# Nanobody interface with a staphylococcal RpiR-family transcriptional regulator

Target, possibly a single domain of the regulator: MVLDHLINENFEQLTENDLHIMSIIHQHIDEMTSMKIHDLSLLTHTSISTIHRLVKKLGFEGYSDFKFLFKNGKS

Starting nanobody: EVQLVESGGGLVQPGGSLRLSCAASGYNFLLLDMGWYRQAPGKGREFVAAISPKGRTDYADSVKGRFTISRDNSKNTVYLQMNSLRAEDTAVYYCAASDIFGEEPDYWGQGTQVTVSS

Folding the sequences together gives this model.
């Protein structure tokens, strides 16, 4: 899975809060294509800026770029 | 689904030690909070210890200082080192996992019996 690859490759730099966000994304993979950043912020109990920082840490330009991974409903 | 397989239970004298192991599969181990629970005859299942992916631990007051939870992320395995065992530690011990940080366990192992008896 691409999401599993991102977690494994970046594990050392991911915080507990980052892993919390990634775990929630993993559980909602089929919904990610329609998931607005604000909705993910509410679902994870984290700030929008925290999600932006995570996405950039993973090597993406922004949240929309990151969401492209989930276009087929699989990661 | 997550599959959890415990091992290491047995019979031990008071004051003795045991080490429990739990092998996990079917999910990314780096996303799992792992824990141990126990159930004595005629009692409900009670929390013993938990460990996060980055190694943050929590313990029930009754086991602090005697039990140590640890994990080896390269082996997808969580451990419970039990020292200074007492008769009241006699129970079936269950490995548990949560696939959502901070929630109640979603997945359980079959349990392994620990008996502390002279």
């Amino acid at each position: 899975m691409v999401l599993d690859h991102l977690i494994n490759e970046n594990f050392e730099q991911l915080t507990e809060n980052d892993l919390h966000i990634m775990s929630i994304i993993h559980q909602h993979i089929d919904e990610m294509t329609s998931m607005k950043i604000h909705d993910l912020s509410l679902l994870t109990h984290t700030s929008i800026s925290t999600i932006h920082r995570l996405v950039k840490k993973l090597g993406f330009e922004g949240y929309s770029d990151f969401k492209f991974l989930f276009k087929n409903g699989k990661s | 689904e997550v599959q959890l397989v415990e091992s290491g239970g047995g019979l031990v004298q008071p004051g003795g030690s045991l080490r429990l192991s739990c092998a996990a599969s079917g999910y990314n181990f780096l996303l799992l909070d792992m824990g141990w629970y126990r159930q004595a005859p005629g009692k409900g299942r009670e929390f013993v210890a938990a460990i996060s992916p980055k190694g943050r631990t929590d313990y029930a007051d009754s086991v602090k200082g005697r039990f140590t939870i640890s994990r080896d992320n390269s082996k997808n395995t969580v451990y419970l080192q039990m020292n200074s065992l007492r008769a009241e530690d006699t129970a079936v011990y269950y490995c548990a996992a949560s696939d959502i940080f901070g929630e109640e366990p979603d997945y359980w192992g079959q349990g392994t019996q620990v008996t502390v008896s002279s």

The site on this *Staphylococcus* protein is mostly helical. Target I7, F11 and L19 offer a hydrophobic surface, accompanied by the more polar target residues D4, N8, E16, H20, S23, H26 and Q27. In the starting nanobody, CDR1 reaches from target D4 and F11 to H26, CDR2 sits against target F11, E16 and L19, and CDR3 lies along target H20, S23 and Q27.

The structures are computed, not measured, and each outcome likewise reflects how a prediction model rates that mutant's interface. Numbering is sequential along each chain, with no antibody scheme, and residues belong to the nanobody unless marked as the target's. Each mutant is built on and compared with the current lead, initially the starting design.

## The CDR loops across the site

K54Y+I100G is a much poorer predicted binder. In CDR2, K54 lies against target F11, E16 and L19 and hydrogen-bonds to the backbone of target F11 and L14, whereas I100 in CDR3 only grazes target Q27. The mutant cannot be placed reliably on the target. Losing the lysine's flexible reach and ammonium group is the likelier cause, though the swaps are not separated.

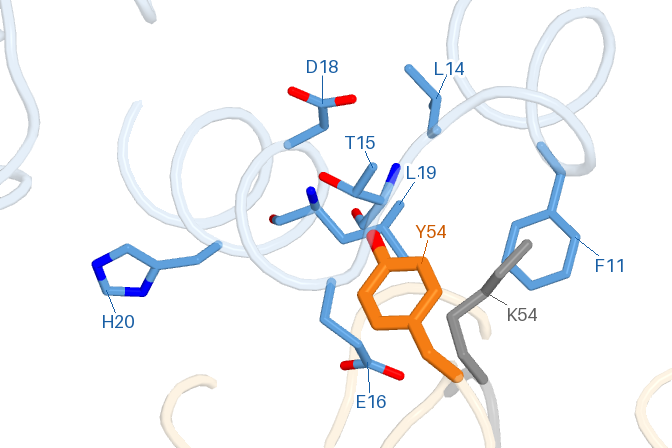
K54Y overlaid on the earlier pose near target F11, L14, E16 and L19, with the old side chain gray, the new one orange and target residues blue. In every panel, a dashed line is a polar contact in that particular model; a bond that most other predictions lack is treated as absent in the text.

L31V, in CDR1, is predicted to be very harmful. L31 nestles among target I7, M22, S23 and H26, and with valine the model finds no dependable arrangement. Since both residues are hydrophobic, the shorter, β-branched side chain probably lacks the necessary reach or shape.

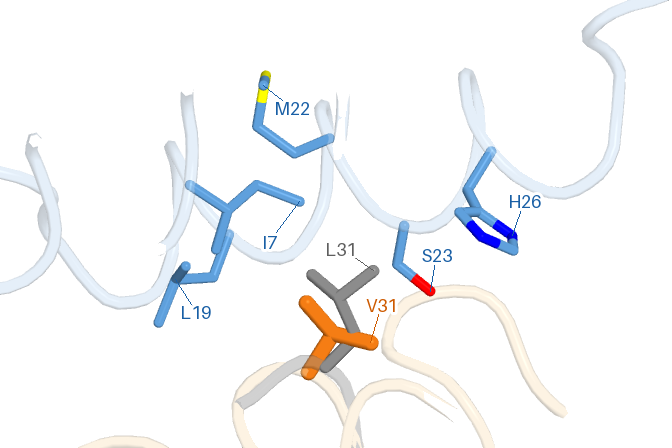
L31V overlaid on the earlier pose among target I7, M22, S23 and H26.

I100F leaves the modelled interface about as good as before and is not kept. The light touch on target Q27 gives way to ring contact with target I24, but this hydrophobic contact brings no evident benefit.

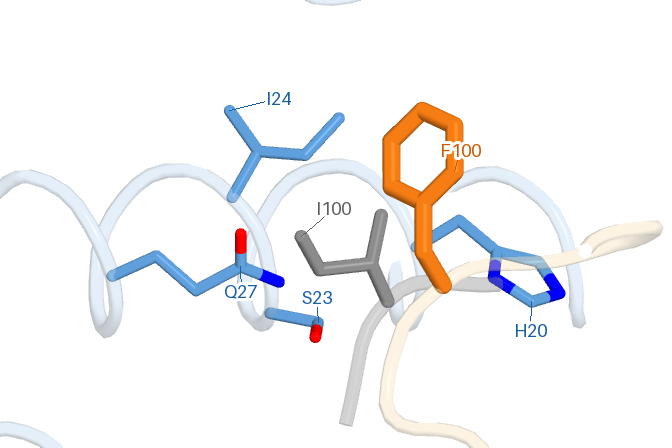
I100F beside target H20, S23, I24 and Q27.

With P53L, the modelled interface deteriorates sharply. P53 in CDR2 rests on target F11 and L19, while the leucine mutant has no reliable placement. Proline may supply both a compact hydrophobic surface and a backbone constraint that positions the neighboring K54.

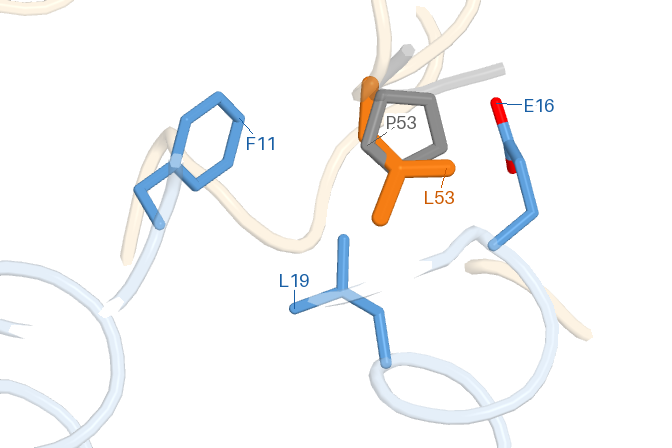
P53L beside target F11, E16 and L19.

Y27N+S52W+I100P is a far poorer predicted binder, so the starting design remains the current lead. The swaps remove the Y27 ring from target H26 and the S52 hydroxyl that bonds to target E16, and put proline near target Q27. The resulting complex is too uncertain to interpret. Lost ring contact, tryptophan bulk or a constrained CDR3 could each contribute.

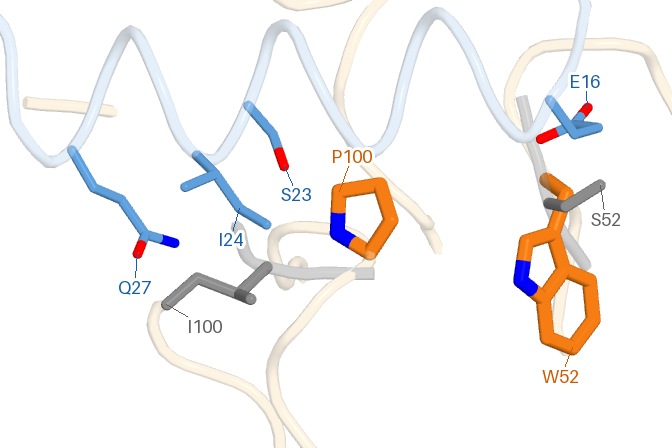
I100P and S52W with target E16, S23, I24 and Q27.

## CDR3 along target H20, S23 and Q27

D33N+D99V+G102S is a much better predicted binder and becomes the current lead. D99 hydrogen-bonds to target Q27 and, through its backbone, to target S23, while V99 merely brushes both. Position 33 in CDR1 and position 102 in CDR3 make no steady contact before or after. Elsewhere, K54 gains a hydrogen bond to the backbone of target E12. Removing carboxylates may reduce the cost of shedding water or alter loop shape, but no single swap can be credited.

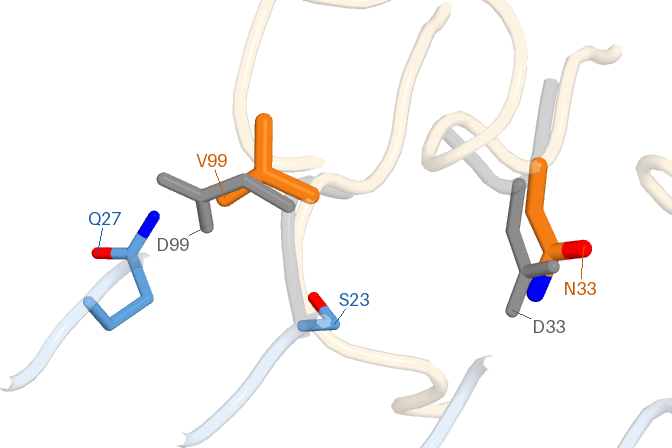
D99V and D33N with target S23 and Q27.

The modelled interface improves with F101G+D106Q, and both swaps are carried forward. Glycine gives up most of the contact that F101 makes with target H20, and position 106 stays out of steady contact. The I100 backbone gains a hydrogen bond to target S23. A more flexible CDR3 may settle better against the helix, although removing the charge at 106 could also matter.

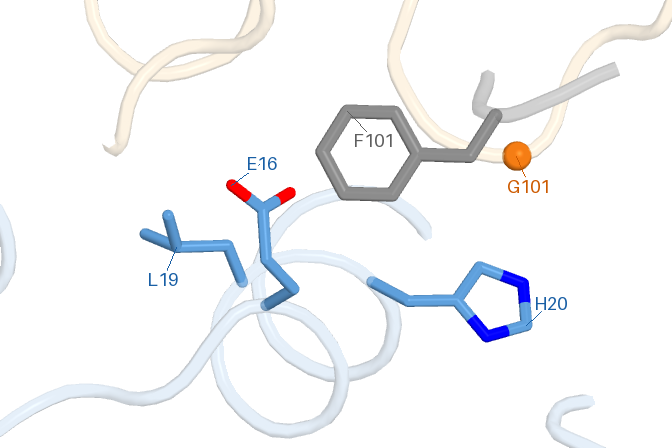
F101G beside target E16, L19 and H20.

## CDR2 beside target E16

R56H is predicted to be harmless, but offers no gain and is not kept. The arginine's salt bridge with target E16 becomes a simple contact with histidine, suggesting that the charge pair contributes little overall.

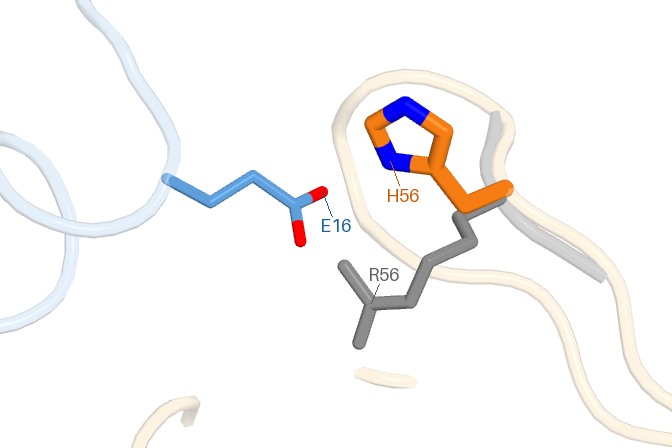
R56H beside target E16.

S52A+R56T also leaves predicted binding about unchanged, and the current lead stands. Both the S52 hydrogen bond and the R56 salt bridge to target E16 dwindle to glancing contacts, while I100 gains contact with target H20 and S23. These polar bonds appear dispensable, perhaps because water competes for them, though the I100 contacts may compensate.

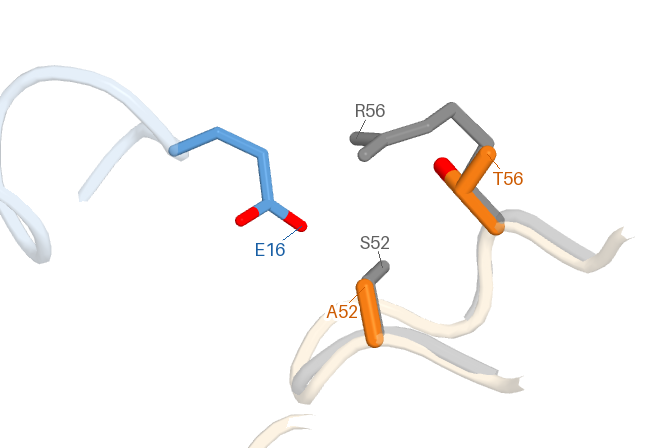
R56T and S52A beside target E16.

## CDR1 and its neighboring loops

L31E+G101E is predicted to be strongly harmful. L31 contacts target I7, S23 and H26, and G101 skims target H20, but the mutant cannot be positioned with confidence. A carboxylate probably fits poorly in the leucine's niche, and E101 might also be repelled by target E16.

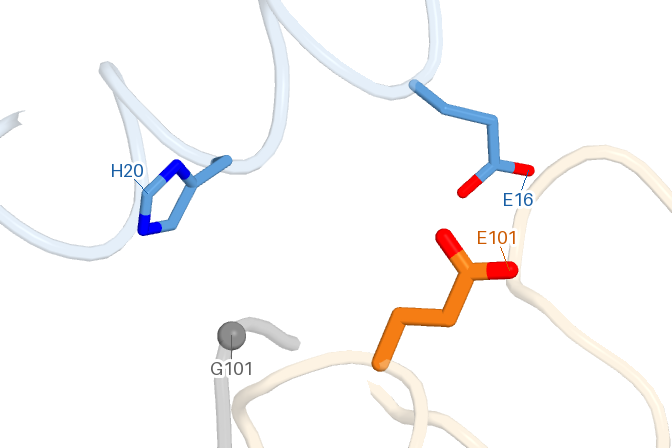
G101E overlaid on the earlier pose near target E16 and H20.

With N28R+V99D, the modelled interface deteriorates greatly. N28 hydrogen-bonds to target D4, whereas arginine lies against target H26 instead of pairing with that acid. The restored D99 bonds to target Q27 again, but the links from K54 to the target E12 backbone and from the I100 backbone to target S23 disappear. Added contacts of L31 with target M22 and I100 with target H20 do not compensate. This fits aspartate being unfavorable at 99, though N28R may share the blame.

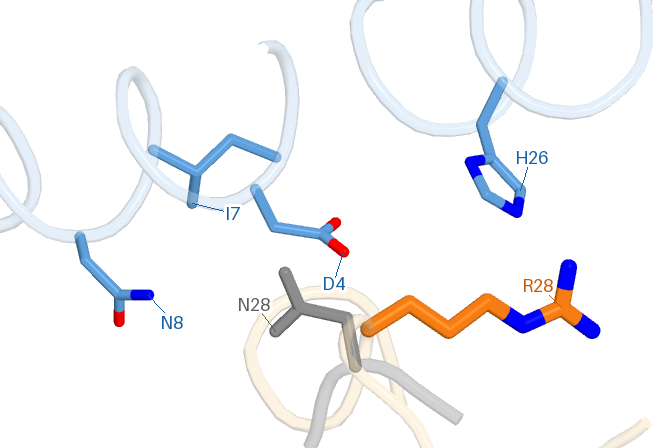
N28R among target D4, I7, N8 and H26.

L30T is a poorer predicted binder. Leucine spans target I7, N8 and F11, of which threonine retains only F11. P53 also loses contact with target F11, and I100 its backbone bond to target S23. The smaller, more polar side chain seems to cover this patch incompletely and loosen the other loops.

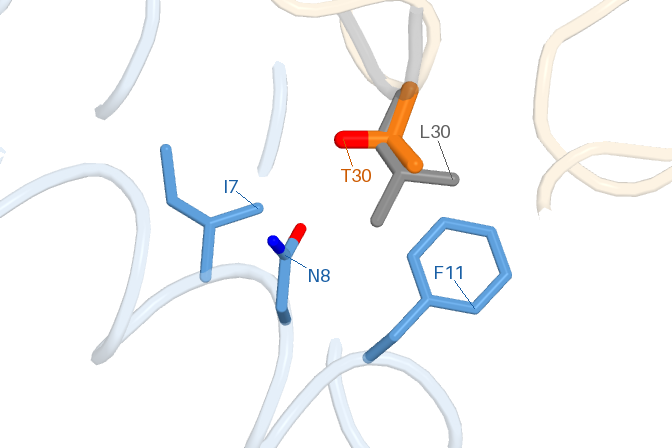
L30T beside target I7, N8 and F11.

Y27F+L30R+L31Y makes a far poorer predicted binder. R30 keeps contact with target I7 and F11 and hydrogen-bonds to target N8, while Y31 occupies the leucine's site and bonds to the backbone of target M22. However, F27 leaves target H26 and only grazes target Q27, P53 loses target F11 and L19, and I100 trades its backbone bond to target S23 for contact with target H20. A bulkier CDR1 may form its new bonds at the expense of the overall fit.

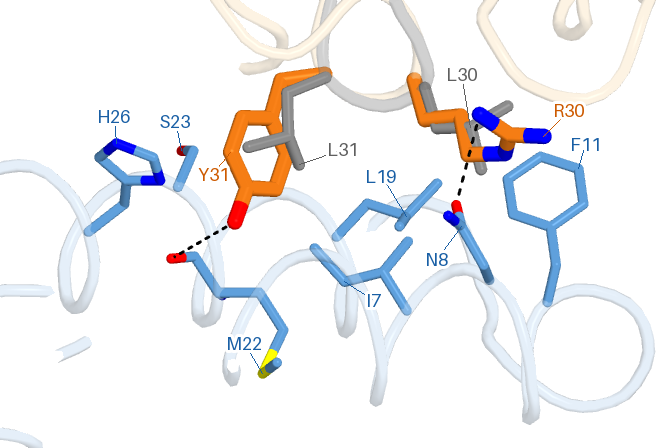
L31Y and L30R among target I7, N8, F11, M22, S23 and H26.

L30W+K54S is predicted to be very harmful. No trustworthy pose emerges, so the new contacts are unknown. Serine is probably too short to reproduce the lysine's bonds to the backbone of target F11, E12 and L14, and tryptophan may crowd the leucine's place against target I7, N8 and F11.

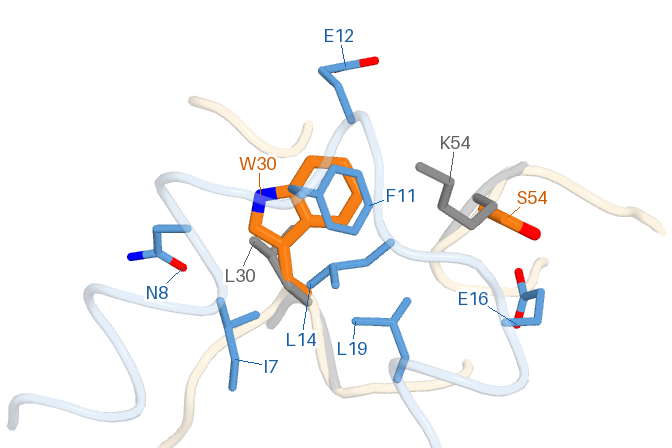
K54S and L30W overlaid on the earlier pose near target I7, N8, F11, E12 and L14.

L31I+K54R, although chemically conservative, is a much poorer predicted binder, and the current lead again stands. I31 touches target L19 and S23 but loses target I7 and H26. R54 keeps the bonds to the backbone of target F11 and L14, but loses the one to target E12 and exchanges packing with target F11 and L19 for target T15. Side-chain shape seems to matter at one or both positions, beyond hydrophobicity or charge.

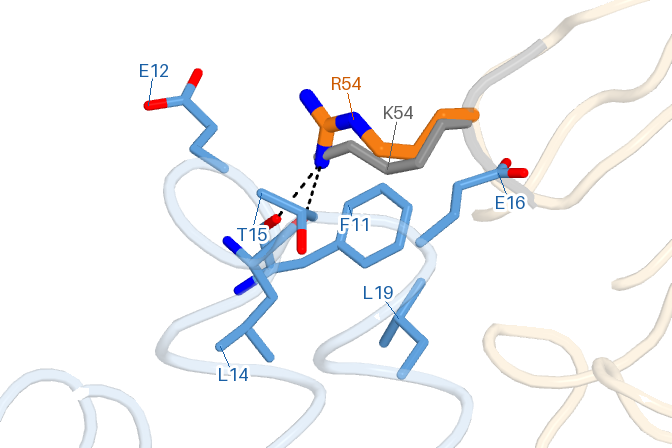
K54R among target F11, E12, L14, T15, E16 and L19.

## The base of CDR3

Q106N is predicted to be helpful and is kept. Neither amide contacts the target steadily, but I100 now rests against target H20 and S23 and gains a backbone hydrogen bond to target Q27. The effect is presumably indirect, through the way CDR3 sits.

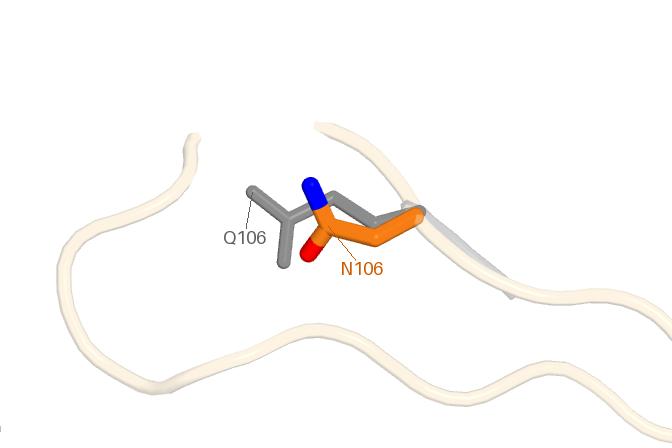
Q106N, with no target residue close enough to be drawn.

## The interface as a whole

The best design carries D33N+D99V+F101G+G102S+D106N. It is a far better predicted binder than the starting nanobody, and its interface is modelled with confidence.

Final sequence: EVQLVESGGGLVQPGGSLRLSCAASGYNFLLLNMGWYRQAPGKGREFVAAISPKGRTDYADSVKGRFTISRDNSKNTVYLQMNSLRAEDTAVYYCAASVIGSEEPNYWGQGTQVTVSS

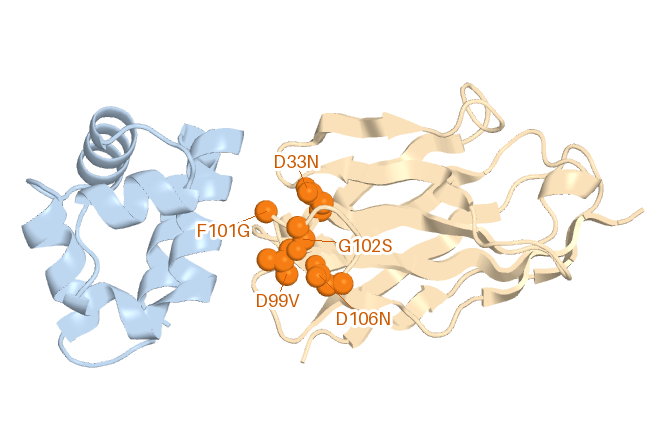
The final complex, with the target pale blue, the nanobody pale orange and side chains that differ from the start as orange spheres.

The predictions favor an interface carried by L30, L31, P53 and K54. The leucines cover the surface around target I7, F11 and H26, proline fits against target F11 and L19, and lysine reaches the backbone of target F11, E12 and L14. Single swaps support positions 30, 31 and 53, while the evidence for K54, as for Y27 and N28, comes only from combined swaps. The polar bonds from S52 and R56 to target E16 appear optional.

In CDR3, the predictions favor a combination of valine at 99, glycine at 101 and asparagine at 106, with I100 lying against target L19, H20 and S23 and its backbone bonding to target S23 and Q27. They disfavor shortening either leucine or replacing the proline with leucine. Combinations that add charge or bulk at 30 or 31, replace K54 or restore the acid at 99 also fare poorly in the model, even when they form new hydrogen bonds.